# Mutating a nanobody against a Paenibacillus helix-turn-helix protein

The surface covered by this nanobody was a mostly helical face of a helix-turn-helix protein from Paenibacillus, where leucines lay among small polar and charged side chains. Every structure and binding outcome described here came from computational prediction, and none was measured.

Target sequence, possibly one domain of the protein: MSNKSNEKITTIGLDIRESRLKLKYSQAQLALKLDVDKTTISAWERDIRFPNEDYLLRLSTVLGLSLRHLLMVSKNKKMAGLTT

Starting nanobody: QVQLVESGGGLVQAGGSLRLSCAASGFTSDIELMAWFRRAPGKEREFVAAIFIPDGGTYYADSVKGRFTISRDHAKNTVSLQMNSLRPEDTAVYYCAAVGLGPGGSSPGRVKLYWGQGTRVTVSA

Co-folded model of the target and the binder:
Amino acid sequence: MSNKSNEKITTIGLDIRESRLKLKYSQAQLALKLDVDKTTISAWERDIRFPNEDYLLRLSTVLGLSLRHLLMVSKNKKMAGLTT
Amino acid sequence: QVQLVESGGGLVQAGGSLRLSCAASGFTSDIELMAWFRRAPGKEREFVAAIFIPDGGTYYADSVKGRFTISRDHAKNTVSLQMNSLRPEDTAVYYCAAVGLGPGGSSPGRVKLYWGQGTRVTVSA
């Protein structure tokens, strides 16, 4: 029996990585398209850092990333401000 | 040179409606996405609505879903935001944004975000 019957939860980092690989872009190629360092792409994909709204809009056009992540970025900023 | 010009802002009573418009010019290729953001006094800029130009797909912030409608105008590179059932908390400067390639032959694959100057919307109680 496959675990595929369970709901999948996708983080923004997983969504970026899966979408990039589907389009067959390397991290370096994606970084070039967005004018950022490759290490920025790596950090986003590992959920260590989060793209701001500017980059989320650009990622949505380059990768087809869902824009509902814009809401998560806003919530994370508010929660981080309360806890830090 | 890329320009985004918003219009339609103003003063309206709570429960009222306004229609914002944004016209974009100066892009060297088709615009991929147009969006509205807003900034209320003393707050961070927040996403309102977006439309993908090629397929017409739309996305809305939860706070405006069902009240605001983003649409493409038949005029090229023009979008509108119909804002119904306005509330005082909708008071903000509304900014148009667009994702695309500007003039001057940007490096292949380099996609940029451009912003308008903003239009003020005030919703009185």

Residues are numbered sequentially along each chain, without an antibody numbering scheme. At the start, the binder's Leu33, Phe37, Val99 and Leu113 gathered around target Leu57, while its Phe52 and Tyr59 lay against target Leu67. Each trial mutated the best binder so far, called the parent, within its three variable loops, CDR1, CDR2 and CDR3.

## Trial 1: Serine in place of Arg110, tyrosine in place of Leu113

Both mutations lay in CDR3. Arg110 grazed target Leu32, Lys33 and Asp35, and Leu113 rested against target Asp54 and Leu57.

The variant ranked worse and was dropped. It could not be placed confidently on the target. Tyrosine may have been too bulky, although losing the arginine could also have mattered.

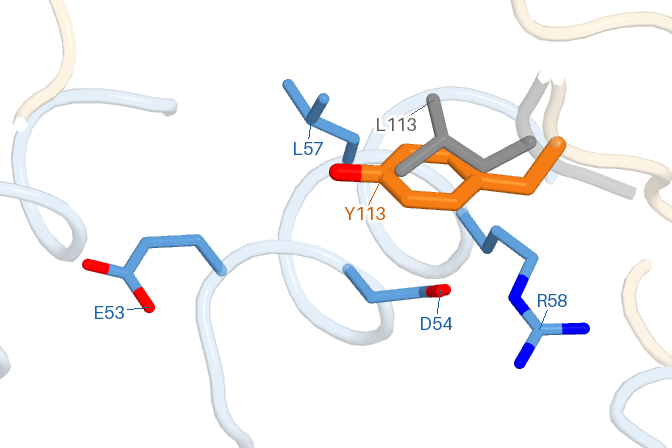
Tyrosine in place of Leu113, overlaid on the parent's pose near target Glu53, Asp54, Leu57 and Arg58, with the old side chain gray, the new one orange and target residues blue. Only one of the repeated predictions is pictured each time, with dashes for its possible hydrogen bonds; the text goes by what most predictions agree on, which may be fewer bonds.

## Trial 2: Phenylalanine in place of Leu33, leucine in place of Gly109, arginine in place of Lys112

Leu33 in CDR1 contacted target Leu57 and Thr61. In CDR3, Gly109 had no steady partner and Lys112 brushed target Arg58.

This combination outperformed the parent in silico and replaced it. In a shifted pose, Phe33 covered target Leu57, Ser60 and Leu67, and Arg112 formed a salt bridge with target Asp35. Framework residues Phe47 and Asp62 reached target Leu71 and Lys75 respectively, while Phe52 left target Leu67. The broad ring plausibly suited the leucine patch, but its contribution was not isolated.

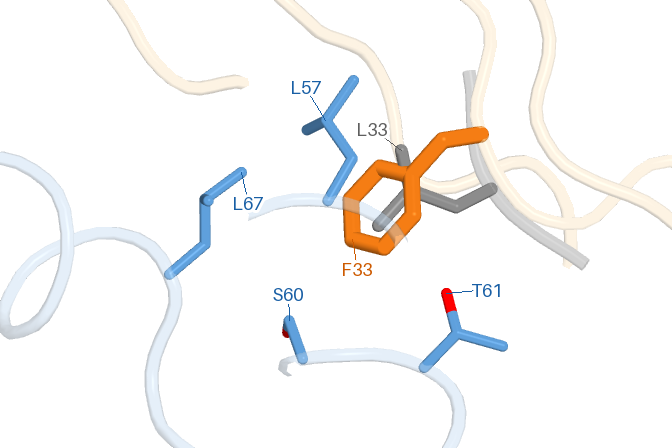
Phenylalanine in place of Leu33, with target Leu57, Ser60, Thr61 and Leu67.

## Trial 3: Isoleucine in place of Phe33

The parent's CDR1 ring spanned target Leu57, Ser60 and Leu67, and this mutation kept the position hydrophobic while changing its shape.

It was computed to be strongly unfavorable, so Phe33 stayed. No reliable pose emerged. Hydrophobicity alone was apparently insufficient, perhaps because the smaller, branched isoleucine could not cover the same area.

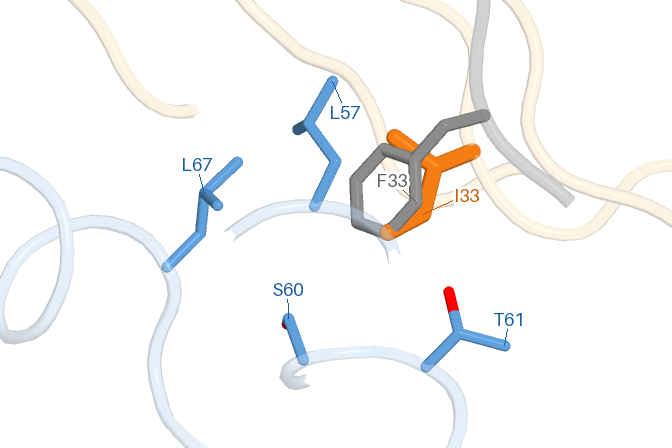
Isoleucine in place of Phe33, with target Leu57, Ser60, Thr61 and Leu67.

## Trial 4: Glycine in place of Ser107

Ser107 sat in CDR3 without any lasting contact with the target.

The mutation ranked better and was carried forward. Glycine made no steady contact either, so contacts did not explain the gain. Its backbone freedom may have helped the loop turn.

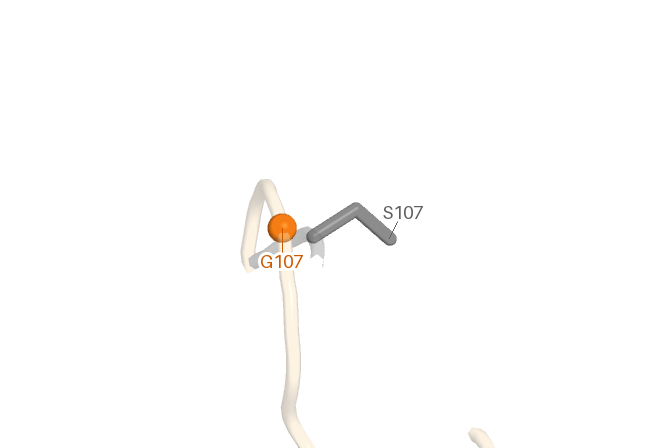
Glycine in place of Ser107, with no target residue near enough to draw.

## Trial 5: Tryptophan in place of Ala50, glutamine in place of Tyr59

In CDR2, Ala50 lightly touched target Leu57 and Leu67, while Tyr59 lay against target Leu67 and Arg68.

The pair underperformed badly in silico and was discarded. Its placement on the target was uncertain. Tryptophan may have crowded a tight space, or glutamine may have lacked the packing surface of a ring.

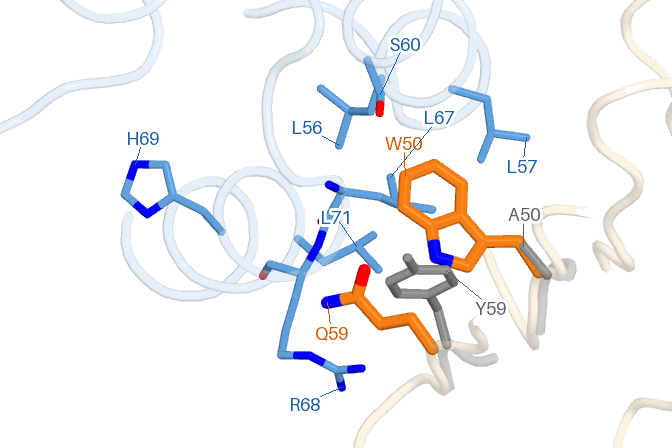
Glutamine in place of Tyr59 and tryptophan in place of Ala50, overlaid on the parent's pose near target Leu57, Leu67, Arg68 and Leu71.

## Trial 6: Lysine in place of Glu32, isoleucine in place of Pro108

Glu32 in CDR1 leaned on target Thr61, and Pro108 in CDR3 on target Leu32.

Together the mutations were computed to be favorable, and both were kept. Lys32 still met target Thr61, Ile108 only skimmed target Leu32 and Lys33, and Arg112 lost its salt bridge to target Asp35. These contacts offered no clear reason for the improvement.

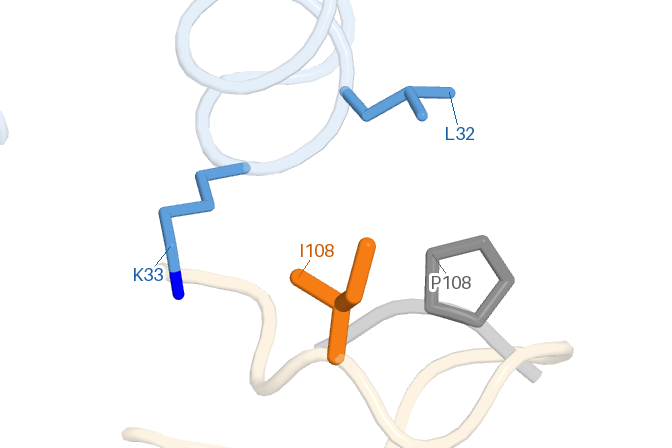
Isoleucine in place of Pro108, with target Leu32 and Lys33.

## Trial 7: Serine in place of Gly57, alanine in place of Gly100, threonine in place of Leu113

Neither Gly57 in CDR2 nor Gly100 in CDR3 had a steady partner. Leu113 packed against target Asp54 and Arg58.

The variant ranked far worse, leaving the parent unchanged. It had no dependable pose to inspect. Replacing a glycine can strain a loop, but no single mutation could be blamed.

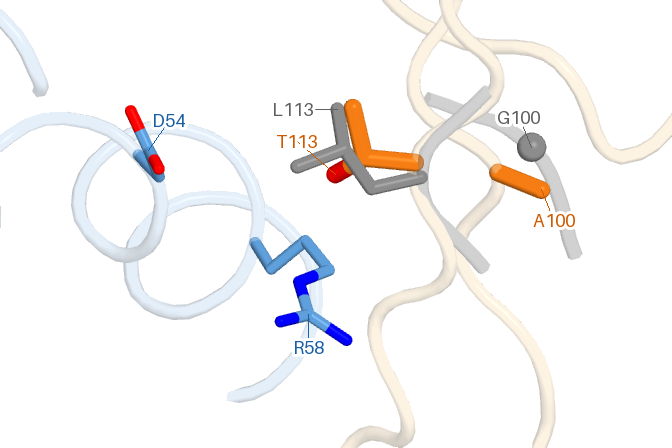
Threonine in place of Leu113 and alanine in place of Gly100, overlaid on the parent's pose near target Asp54 and Arg58.

## Trial 8: Aspartate in place of Phe52, serines in place of Gly57 and Gly105, threonine in place of Leu113

Phe52 and Gly57 in CDR2 and Gly105 in CDR3 lacked stable contacts, while Leu113 still lay on target Asp54 and Arg58.

This set outperformed the parent in silico and was adopted. Thr113 hydrogen-bonded to both of those charged residues, which probably suited a hydroxyl better than a hydrocarbon. Ser57 grazed target Arg68 and Tyr59 gained target Leu71, though Arg45 lost a salt bridge to target Asp54. Since Ser57 and Thr113 also appeared in trial 7, either Ala100 had done the harm there or the other mutations compensated here.

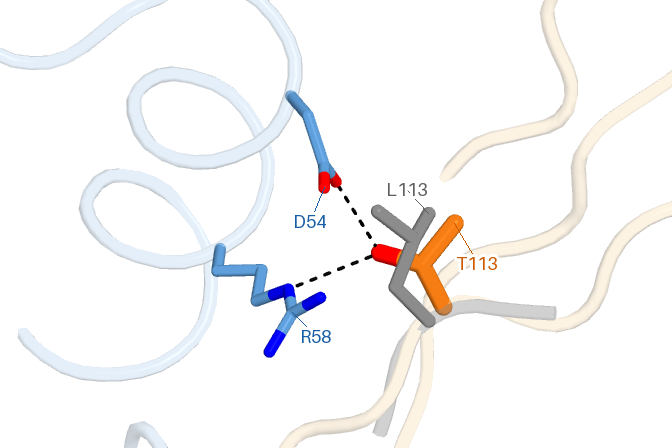
Threonine in place of Leu113, with target Asp54 and Arg58.

## Trial 9: Methionine in place of Ala50, glutamate in place of Tyr59

Ala50 just reached target Leu57, and Tyr59 now spread across target Leu67, Arg68 and Leu71.

These CDR2 mutations were computed to be highly unfavorable and were dropped. Met50 found no steady partner. Glu59 hydrogen-bonded to target Ser66 and the backbone of target Arg68 but left both leucines, suggesting that polar bonds did not repay the lost packing.

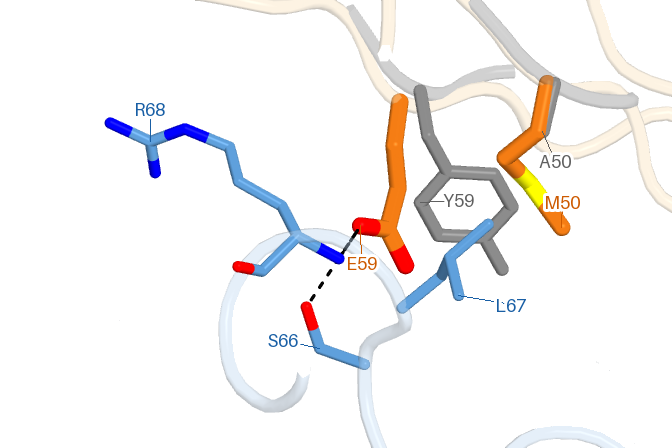
Glutamate in place of Tyr59 and methionine in place of Ala50, with the parent overlaid on the new pose near target Ser66, Leu67 and Arg68.

## Trial 10: Tyrosine in place of Ala35, phenylalanine in place of Tyr59, glutamate in place of Arg110

Ala35 in CDR1 brushed target Leu57, and Tyr59 covered target Leu67, Arg68 and Leu71. Arg110 lay along target Leu32 and Lys33, hydrogen-bonding to the former's backbone and forming a salt bridge with target Asp35.

The variant ranked far worse and was set aside, with no trustworthy pose. Glutamate may have repelled target Asp35, although added bulk at binder position 35 or the lost hydroxyl at 59 could also have contributed.

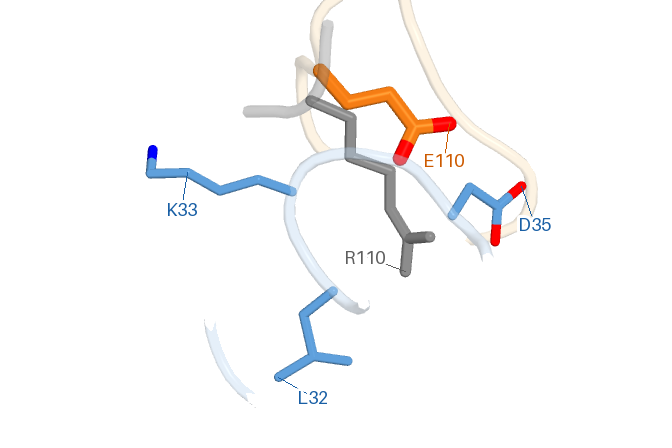
Glutamate in place of Arg110, with target Leu32, Lys33 and Asp35.

## Trial 11: Valine in place of Lys32

Lys32 in CDR1 rested on target Thr61.

This single mutation underperformed severely in silico, and lysine remained. The binder's position became uncertain. Both glutamate and lysine had reached target Thr61, so a long, flexible side chain may have offered something that short, branched valine could not.

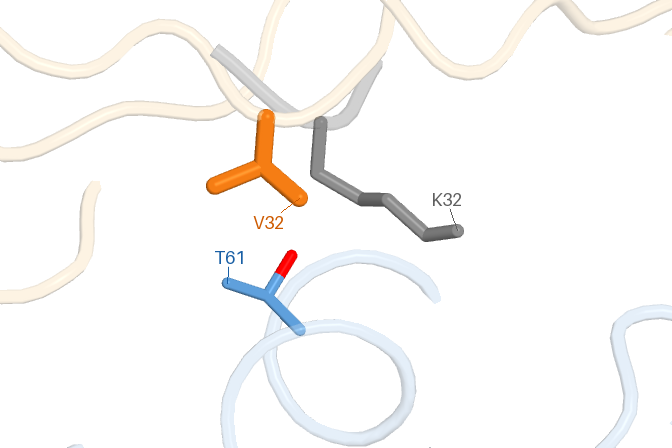
Valine in place of Lys32, with target Thr61.

## Trial 12: Glutamate in place of Val111

Val111 in CDR3 shared a backbone-to-backbone hydrogen bond with target Lys33 and nestled against target Arg58, Thr61 and Val62.

Glutamate ranked far worse and was rejected. No convincing pose was found. Despite the nearby target arginine, the site probably needed a compact nonpolar group, since shielding a charge from water is costly.

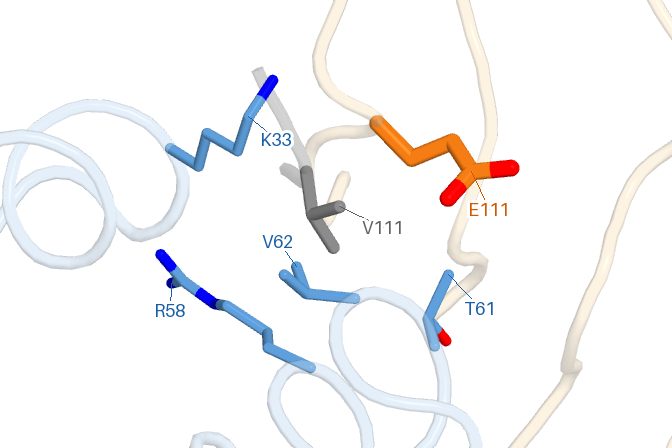
Glutamate in place of Val111, overlaid on the parent's pose near target Lys33, Arg58, Thr61 and Val62.

## Trial 13: Leucine in place of Phe33, alanine in place of Gly100, leucine in place of Gly102

Phe33 contacted target Leu57, Ser60 and Leu67, whereas the two CDR3 glycines had no consistent partners.

The combination was computed to be unfavorable and was not kept. Leu33 retained both target leucines but lost target Ser60, and neither new CDR3 side chain engaged steadily. The pose shifted, and Thr58 lost its backbone hydrogen bond to target Arg68. This fitted a preference for the ring, though the glycine replacements might also have hurt.

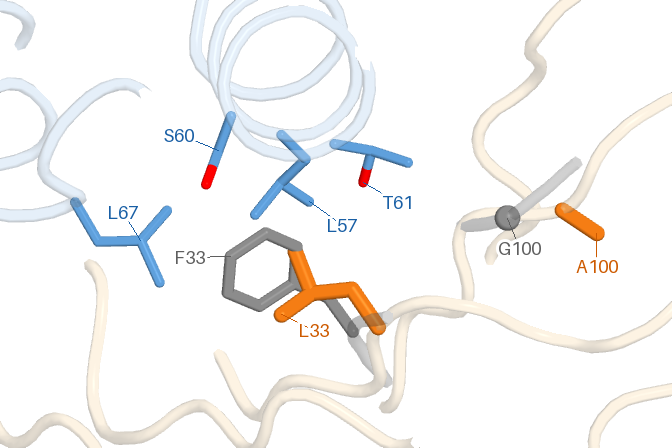
Leucine in place of Phe33 and alanine in place of Gly100, with target Leu57, Ser60, Thr61 and Leu67.

## Trial 14: Leucine in place of Tyr59, valine in place of Thr113

Tyr59 lay across target Leu67, Arg68 and Leu71, and Thr113 hydrogen-bonded to target Asp54 and Arg58.

In silico, the pair underperformed by a wide margin, so the parent stood. Leu59 fell short of target Leu71. Val113 touched target Asp54 and Leu57 but, lacking a hydroxyl, lost both hydrogen bonds. Arg112 also came near the like-charged target Arg58. Any of these changes could have contributed.

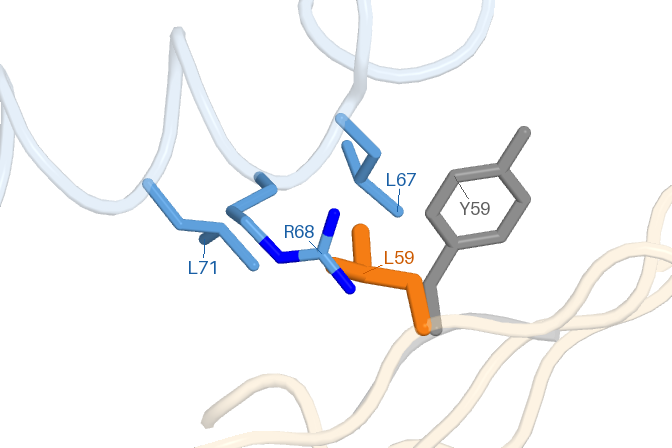
Leucine in place of Tyr59, with the parent overlaid on the new pose near target Leu67, Arg68 and Leu71.

## Trial 15: Isoleucine in place of Ala50, lysine in place of Arg110

Ala50 skimmed target Leu57, while Arg110 engaged target Leu32, Lys33 and Asp35.

The variant ranked far worse and was discarded. Lys110 kept the contacts with target Leu32 and Lys33 but lacked the salt bridge. Ile50 reached target Leu67, while Phe33 lost target Leu57 and Phe37 lost target Asp54. Extra bulk may have disturbed the central packing, or lysine may have substituted poorly for arginine's broader charged tip.

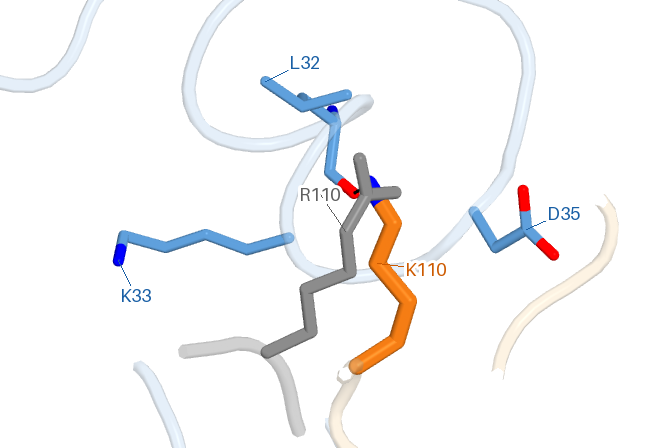
Lysine in place of Arg110, with target Leu32, Lys33 and Asp35.

## Trial 16: Asparagine in place of Lys32, methionine in place of Val111, lysine in place of Thr113

Lys32 touched target Thr61, Val111 fitted against target Arg58, Thr61 and Val62, and Thr113 bonded to target Asp54 and Arg58.

The set was computed to be very unfavorable and was abandoned. It gave no reliable pose. Longer side chains may have crowded CDR3 away from the target, but the shorter residue at 32 was another possible cause.

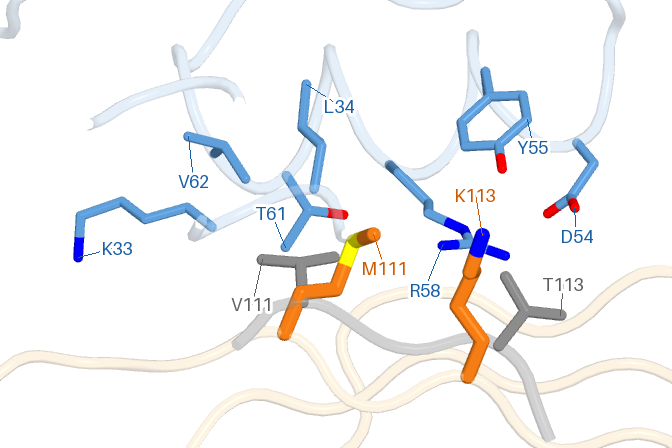
Methionine in place of Val111 and lysine in place of Thr113, overlaid on the parent's pose near target Lys33, Asp54, Arg58, Thr61 and Val62.

## Trial 17: Isoleucine in place of Phe33, leucine in place of Thr113

Phe33 covered target Leu57, Ser60 and Leu67, and Thr113 supplied hydrogen bonds to target Asp54 and Arg58.

The pair ranked far worse than the parent, which was retained. Ile33 missed target Ser60, Leu113 touched the same partners as threonine without bonding to them, and Tyr59 lost target Arg68. Isoleucine alone had been damaging in trial 3, so the cost of leucine remained unclear.

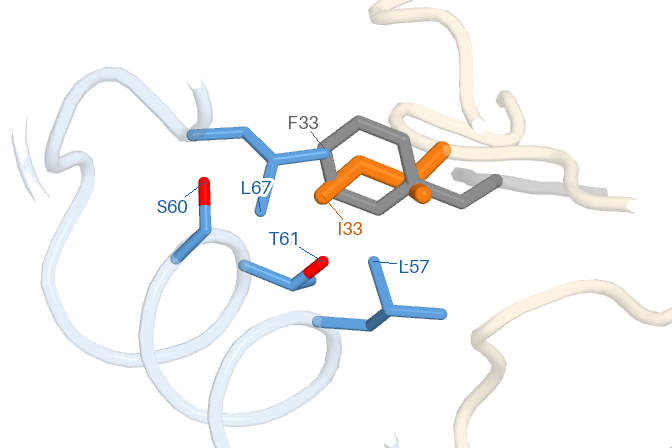
Isoleucine in place of Phe33, with target Leu57, Ser60, Thr61 and Leu67.

## Trial 18: Serine in place of Asp30, leucine in place of Gly102, arginine in place of Pro103

Asp30 in CDR1, like Gly102 and Pro103 in CDR3, made no sustained contact with the target.

The variant outperformed the parent in silico and took its place. None of the new side chains engaged steadily, but Leu101 now packed against target Thr61 and Ile108 against target Leu32. The benefit was probably indirect, perhaps through a reshaped CDR3.

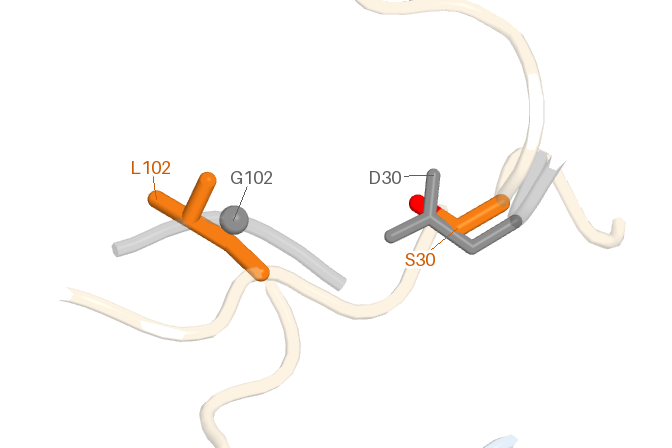
Serine in place of Asp30 and leucine in place of Gly102, with no target residue near enough to draw.

## The resulting nanobody

The design from trial 18 was the best overall, carrying the mutations of trials 2, 4, 6, 8 and 18. It ranked far better than the starting nanobody, and its interface was predicted with confidence.

Final sequence: QVQLVESGGGLVQAGGSLRLSCAASGFTSSIKFMAWFRRAPGKEREFVAAIDIPDGSTYYADSVKGRFTISRDHAKNTVSLQMNSLRPEDTAVYYCAAVGLLRGSSGILRVRTYWGQGTRVTVSA

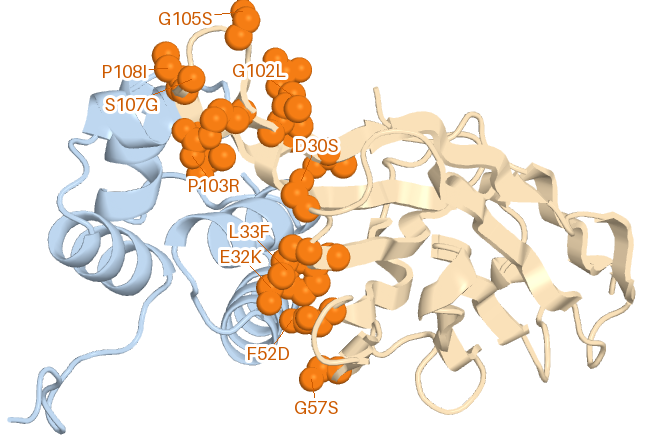
The whole final complex, with the target pale blue, the binder pale orange and side chains that differ from the start as orange spheres.

## What this target wants from a binder

The predictions favored aromatic rings over the target's leucines. Binder Phe33 covered target Leu57, Ser60 and Leu67, and binder Tyr59 covered target Leu67, Arg68 and Leu71, although only position 33 was tested alone. Framework residues Phe37, Phe47 and Trp115 added packing and Asp62 paired with target Lys75, but none of these was varied.

In CDR3, the predictions favored a compact, nonpolar Val111, with its backbone bonded to target Lys33, and a small hydroxyl-bearing Thr113 beside target Asp54 and Arg58. They also favored keeping Arg110 against target Leu32 and, in CDR1, a long side chain at 32 against target Thr61. The evidence for positions 110 and 113 came only from combined mutations.

The clearest things to avoid in the binder, by these predictions, were isoleucine at 33, valine at 32 and glutamate at 111. Variants that enlarged Ala35, Ala50 or Gly100 also ranked worse, though always alongside other mutations. Loop positions without steady contacts were still worth varying, as glycine at 107 showed.